Variants of a minibinder against a bdelloid GtrA-like protein

The surface this binder covers, on a GtrA-like protein domain-containing protein from Bdelloidea, takes in a proline-rich loop near the N terminus, a helix carrying alanines, leucine and arginines, and a second region rich in lysine and arginine. It offers small nonpolar patches amid much positive charge.

Target sequence: MSEPPIPSARRALLFAKYRPLLTTPFFFGFSTHVLSPNLFTRLLGPRIDLPISNILLFGSHVGVTSYLYTSKHLRKADKFERLLYSVYGSAMFNFGTVLVMSLVRSIFPDNETLRLGIGLSTGAALLFISRKYVNYIDQVFDTVRFRAMPRS

The binder is a helical minibinder of 89 residues, starting from this sequence: SRRAEVMADLKEVLEVFEEMDDDPPPPAEAIALLKKILASGGGDIQFVYENAEKTVEAMEDLDDELSGIFLALEKIRDRAKSMVDEENN

Every structure and outcome here is a computed view of the interface, and none is a laboratory measurement. Each step makes one mutation in the baseline, meaning the best design so far, and is compared with it.

Step 1. As a result of Glu12→Tyr, predicted affinity decreases. In the binder's first helix, Glu12 rests against target Ser8 and Ala9. With tyrosine there, the binder cannot be placed reliably, perhaps because the ring fits poorly at the start of the target helix. Glu12 stays.

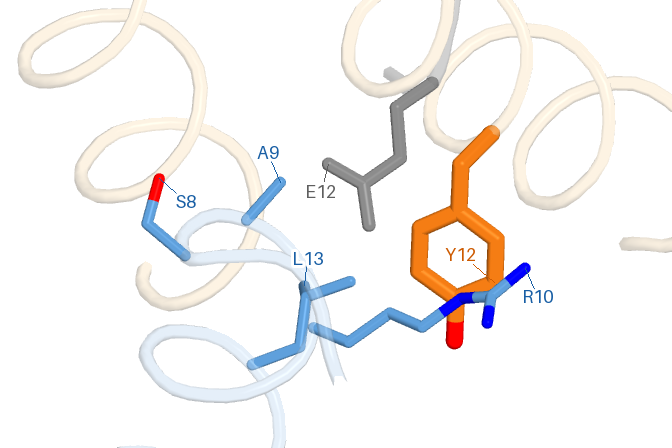
Glu12→Tyr near target Ser8, Ala9 and Arg10, with the old side chain gray, the new one orange and target residues blue, as in all close-ups. These views use one predicted model apiece and draw its polar contacts as dashes; the text counts only contacts that most of the models share.

Step 2. The modelled interface after Asp61→Tyr is plausibly as stable as before. Asp61, in a binder loop, forms a salt bridge with target Arg145 and a backbone hydrogen bond to Lys72, but lies near the target's negative Asp142. Tyrosine instead lies against Arg145 and hydrogen-bonds to it. Binder Asp63 pairs with target Lys72, while binder Lys75 leaves target Pro7. Gains and losses seem to cancel, and Asp61 is kept.

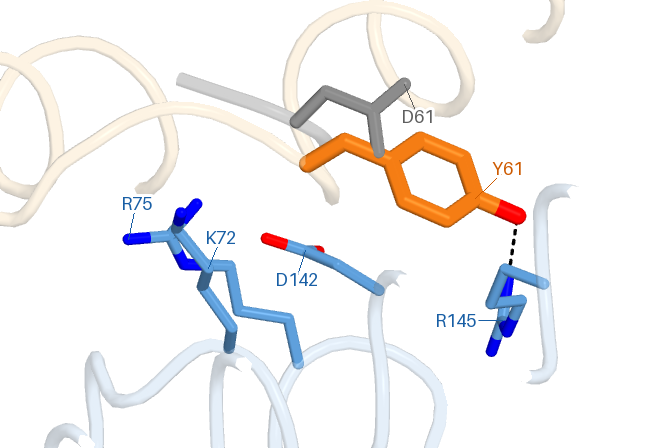
Asp61→Tyr with target Lys72, Arg75, Asp142 and Arg145.

Step 3. Glu12→Lys lowers this binder's predicted affinity. The contact with target Ser8 and Ala9 gives way to an uncertain binding arrangement. Since tyrosine also loses here, the acid itself may matter, suiting the positive end of the target helix and its Arg10. The baseline is unchanged.

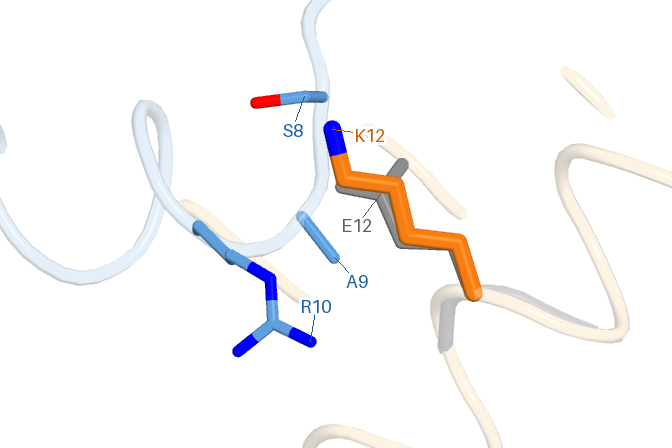
Glu12→Lys, laid onto the earlier design's pose, beside target Ser8, Ala9 and Arg10.

Step 4. Swapping in Ser67→Asn is expected to leave a weaker binder. Ser67, in the binder's fourth helix, sits against target Thr70, whereas the variant has no dependable placement. Space may be too tight for the longer side chain, and serine remains.

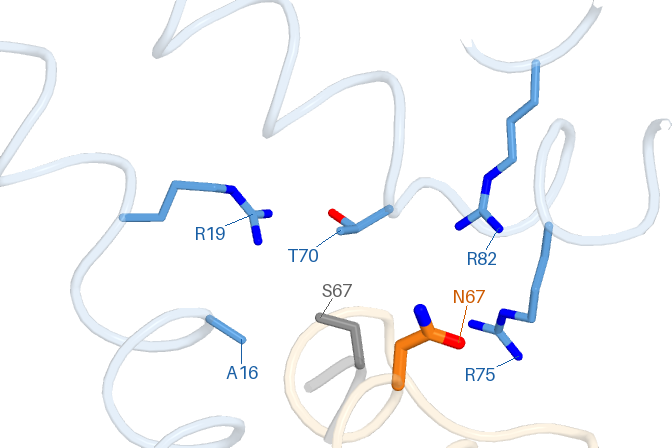
Ser67→Asn among target Ala16, Arg19, Thr70 and Arg75.

Step 5. In terms of predicted binding, Glu19→Trp falls behind the baseline and is dropped. Glu19, in the first helix, forms a salt bridge with target Arg10. A neutral indole cannot supply that charge, which may be why the modelled complex becomes uncertain.

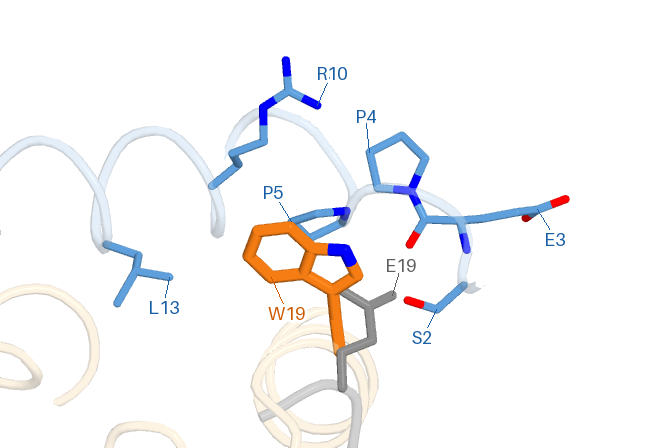
Glu19→Trp with target Arg10, Leu13 and the stretch from Ser2 to Pro5.

Step 6. With Glu74→Tyr, computed affinity falls. From the fourth helix, Glu74 lies against target Lys79 and pairs with Arg82. The variant settles into no trustworthy position, suggesting that this basic patch prefers an acid to a ring. Glu74 is retained.

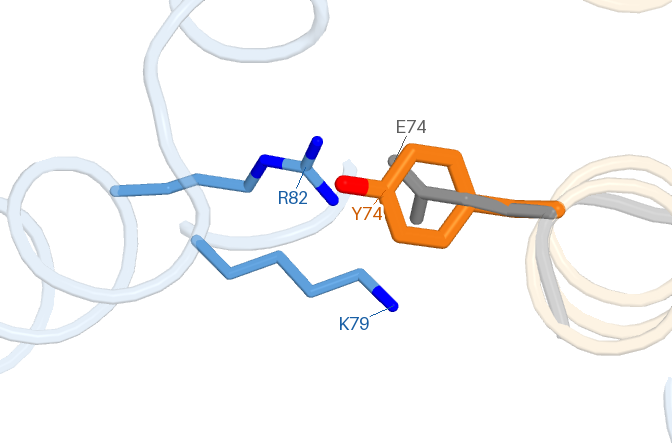
Glu74→Tyr, superimposed on the earlier design's pose, with target Lys79 and Arg82.

Step 7. After Glu15→Lys, the predicted interface is plausibly less stable. Glu15, in the first helix, only grazes target Arg10, yet lysine leaves the docking in doubt. Repulsion from that arginine is a reasonable guess, and the mutation is set aside.

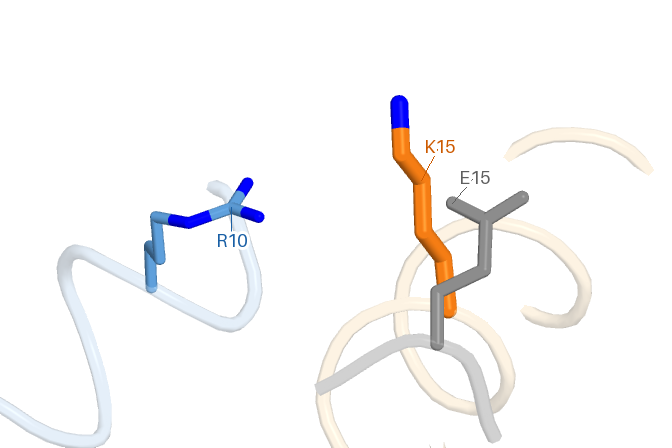
Glu15→Lys next to target Arg10.

Step 8. The effect of Asp78→His is to lower predicted affinity. Asp78, in the fourth helix, makes a salt bridge with target Lys79, and mostly neutral histidine is probably a poor substitute. No convincing complex emerges, so Asp78 stays.

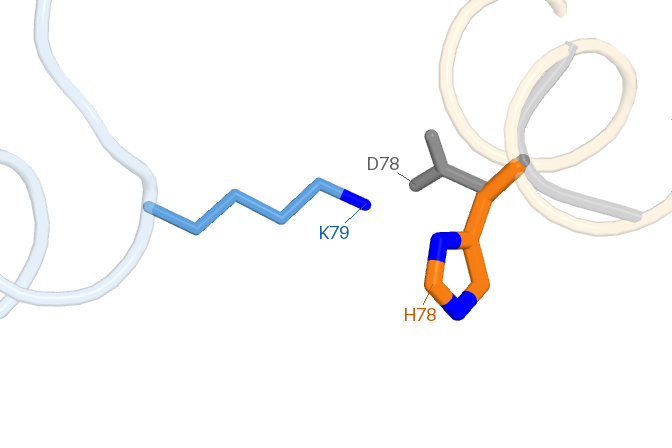
Asp78→His, laid onto the earlier design's pose, beside target Lys79.

Step 9. Introducing Ser67→Tyr gives what is predicted to be a weaker binder. Serine's contact with target Thr70 is replaced by no arrangement firm enough to interpret. As with asparagine, crowding is a likely cause. The starting design is still the baseline.

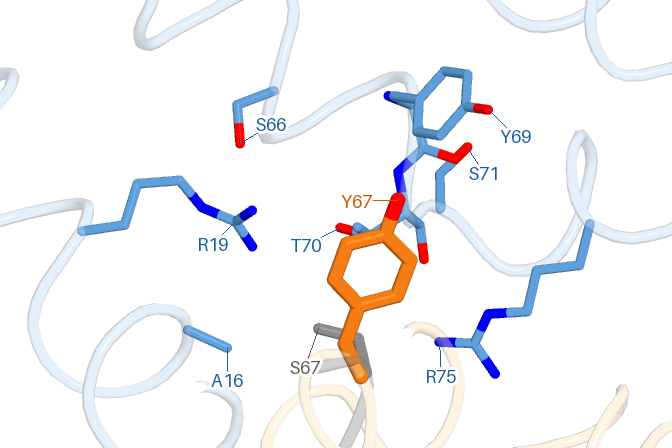
Ser67→Tyr, superimposed on the earlier design's pose, among target Arg19, Tyr69, Thr70 and Arg75.

Step 10. For predicted binding, Ala72→Val is a large improvement over the baseline. Ala72, in the fourth helix, lightly brushes target Ile6, Pro7 and Ala12. Valine's contacts are still light, but extend to target Ser8 and Ala9. Its extra methyl groups may fill a shallow hollow where the target's loop becomes a helix, though such faint contacts hardly explain the size of the gain. Val72 is carried forward.

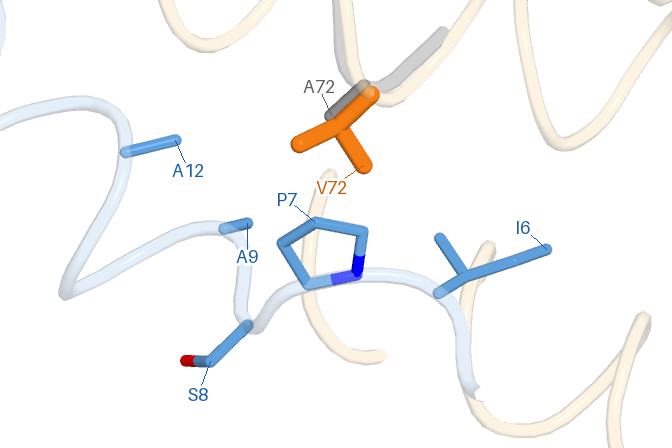
Ala72→Val with target Ile6, Pro7, Ser8, Ala9 and Ala12.

Step 11. As a result of Gly68→Phe, predicted affinity drops sharply. Gly68, in the fourth helix, just skims target Ala12 and Ala16. Phenylalanine presses against both, and against target Phe15, Arg19 and Thr70. Meanwhile binder Met59 loses its backbone hydrogen bond to target Arg75, binder Asp61 its salt bridge with target Lys76, and binder Leu71 its contact with target Thr70. The ring appears to act as a wedge, making its own contacts at the expense of others. Glycine stays.

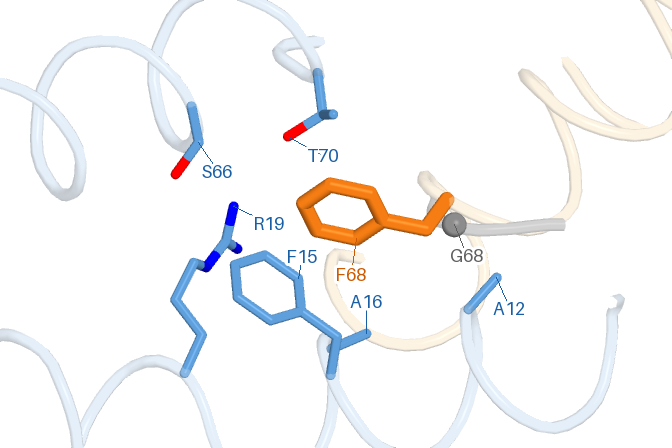
Gly68→Phe among target Ala12, Phe15, Ala16, Arg19 and Thr70.

Step 12. The modelled interface after Leu71→Gly is plausibly far less stable. Binder Leu71 nestles against target Tyr69 and Thr70, and without it the complex is poorly defined. Glycine removes a hydrophobic side chain and may also loosen the fourth helix. Leu71 is kept.

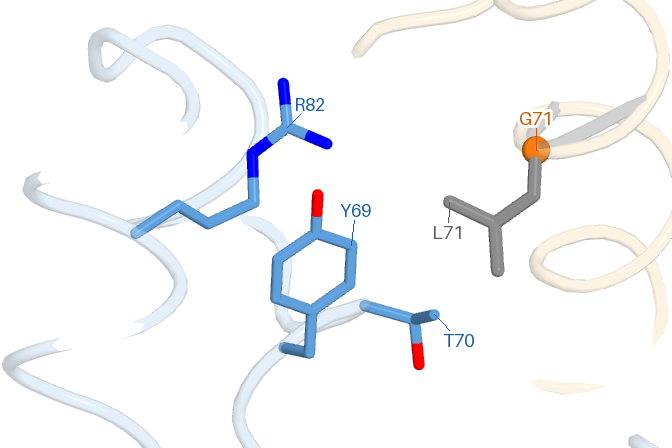
Leu71→Gly, laid onto the earlier design's pose, with target Tyr69, Thr70 and Arg82.

Step 13. Glu15→Asp keeps predicted affinity about where it is. The shorter acid gives up a glancing contact with target Arg10, while binder Asp9 comes to rest on target Ile6. Read alongside the lysine variant, this suggests that charge matters more than reach here. The baseline retains Glu15.

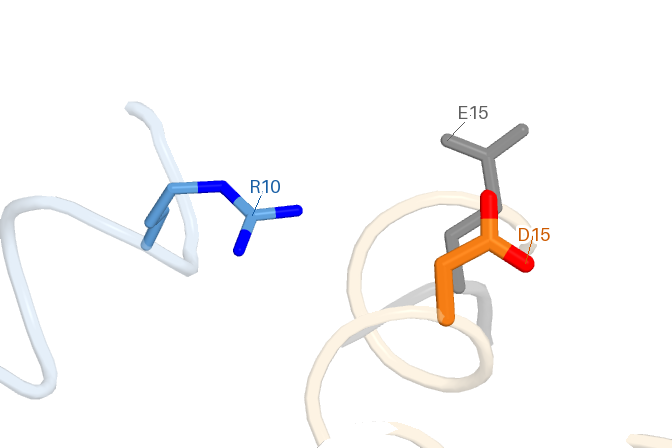
Glu15→Asp near target Arg10.

Step 14. Swapping in Met20→Tyr is expected to leave an about equally good binder. Met20, in the first helix, has no consistent target contact, and tyrosine only just reaches target Leu13. Binder Glu60 takes over from Asp61 in pairing with target Lys76, and binder Glu65 and Ile69 meet target Lys17 and Ala9, respectively. The reshuffle brings no clear advantage, so Met20 stays.

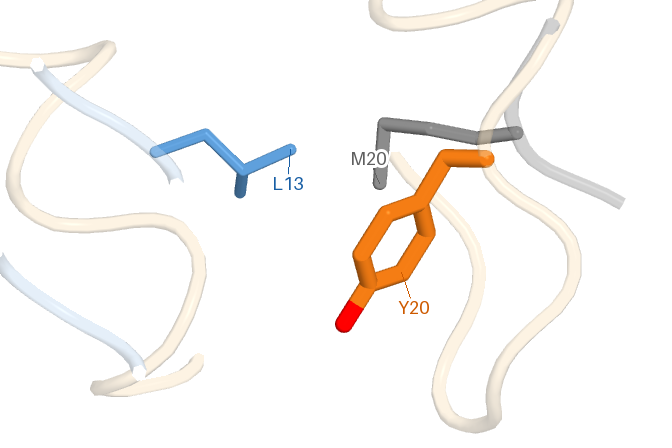
Met20→Tyr beside target Leu13.

Step 15. In terms of computed binding, Val13→Ile is neither a gain nor a loss. Either side chain, in the first helix, scarcely meets target Ala9. Binder Glu12 and Glu60 gain salt bridges with target Arg10 and Arg145, respectively, apparently offset as binder Val16, Met59 and Asp61 lose their respective contacts with target Ala9, Arg75 and Lys76. Val13 remains.

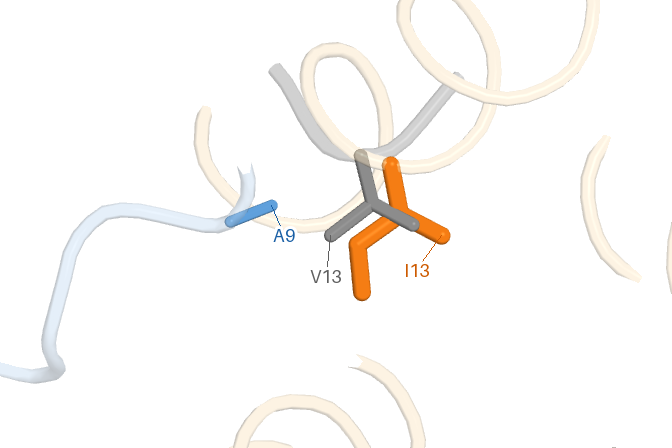
Val13→Ile near target Ala9.

Step 16. With Leu62→Ala, predicted affinity increases. This binder loop position makes a backbone hydrogen bond to target Arg75 both before and after. The gains lie elsewhere: binder Met20 now rests on target Leu13, and binder Ser67 hydrogen-bonds to target Arg19. A smaller loop side chain may let the helices seat more closely. Ala62 joins Val72 in the baseline.

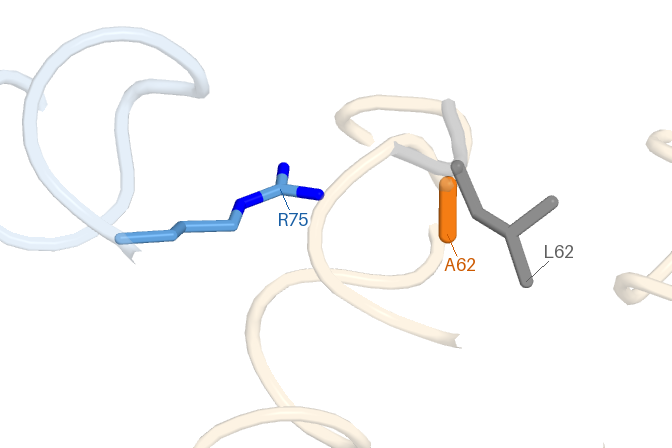
Leu62→Ala with target Arg75.

Step 17. After Ser67→Asn, now made in this baseline, the predicted interface is plausibly much less stable. Asparagine keeps the contact with target Thr70 and hydrogen-bonds to it, but the bond to target Arg19 disappears, and binder Asp64 approaches the like-charged target Asp138. Asparagine and tyrosine also lose in the starting design, which lacks the Arg19 bond, so limited room is the likelier common cause. Ser67 stays.

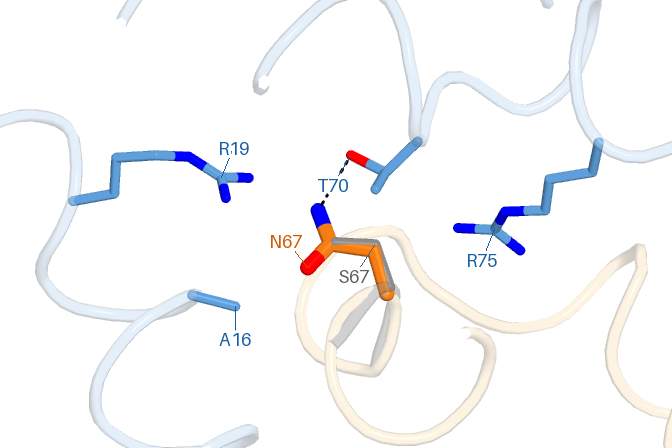
Ser67→Asn with target Ala16, Arg19, Thr70 and Arg75.

The best design of the series carries Leu62→Ala and Ala72→Val. It ranks far above the start, and its interface is predicted with confidence.

Final sequence: SRRAEVMADLKEVLEVFEEMDDDPPPPAEAIALLKKILASGGGDIQFVYENAEKTVEAMEDADDELSGIFLVLEKIRDRAKSMVDEENN

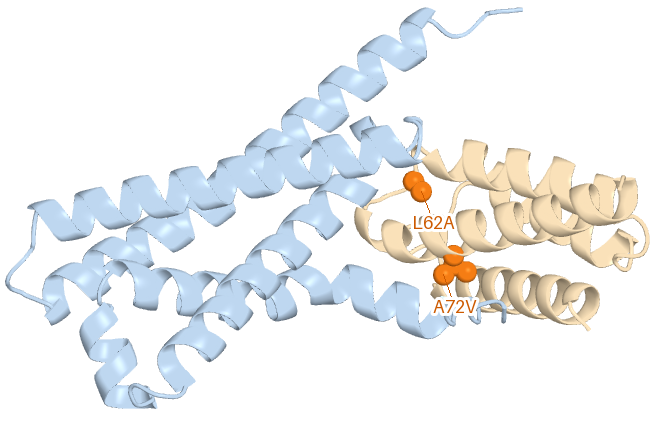
The whole final complex, with the target pale blue, the binder pale orange, and the changed side chains, Ala62 and Val72, as orange spheres.

Against this target, the predictions favor a closely fitted nonpolar face on the binder's fourth helix: Leu71 on target Tyr69 and Thr70, Ile69 on target Leu13, Ile76 on target Ile6, and valine rather than alanine at position 72, which rests on target Pro7 in the final complex. They favor small residues at binder positions 67 and 68, and alanine over leucine at 62, where the backbone makes the bond to target Arg75.

Around that face, they favor acids opposite the target's basic residues: binder Glu12, Glu15 and Glu19 at target Arg10, binder Glu74 at target Arg82, and binder Asp78 at target Lys79. Binder positions 13, 20 and 61 tolerate the replacements tried, and 15 accepts either acid. The changes they disfavor are positive charge near target Arg10, rings in place of the acids at 12, 19, 74 or 78, added bulk at 67 or 68, and stripping the side chain from Leu71.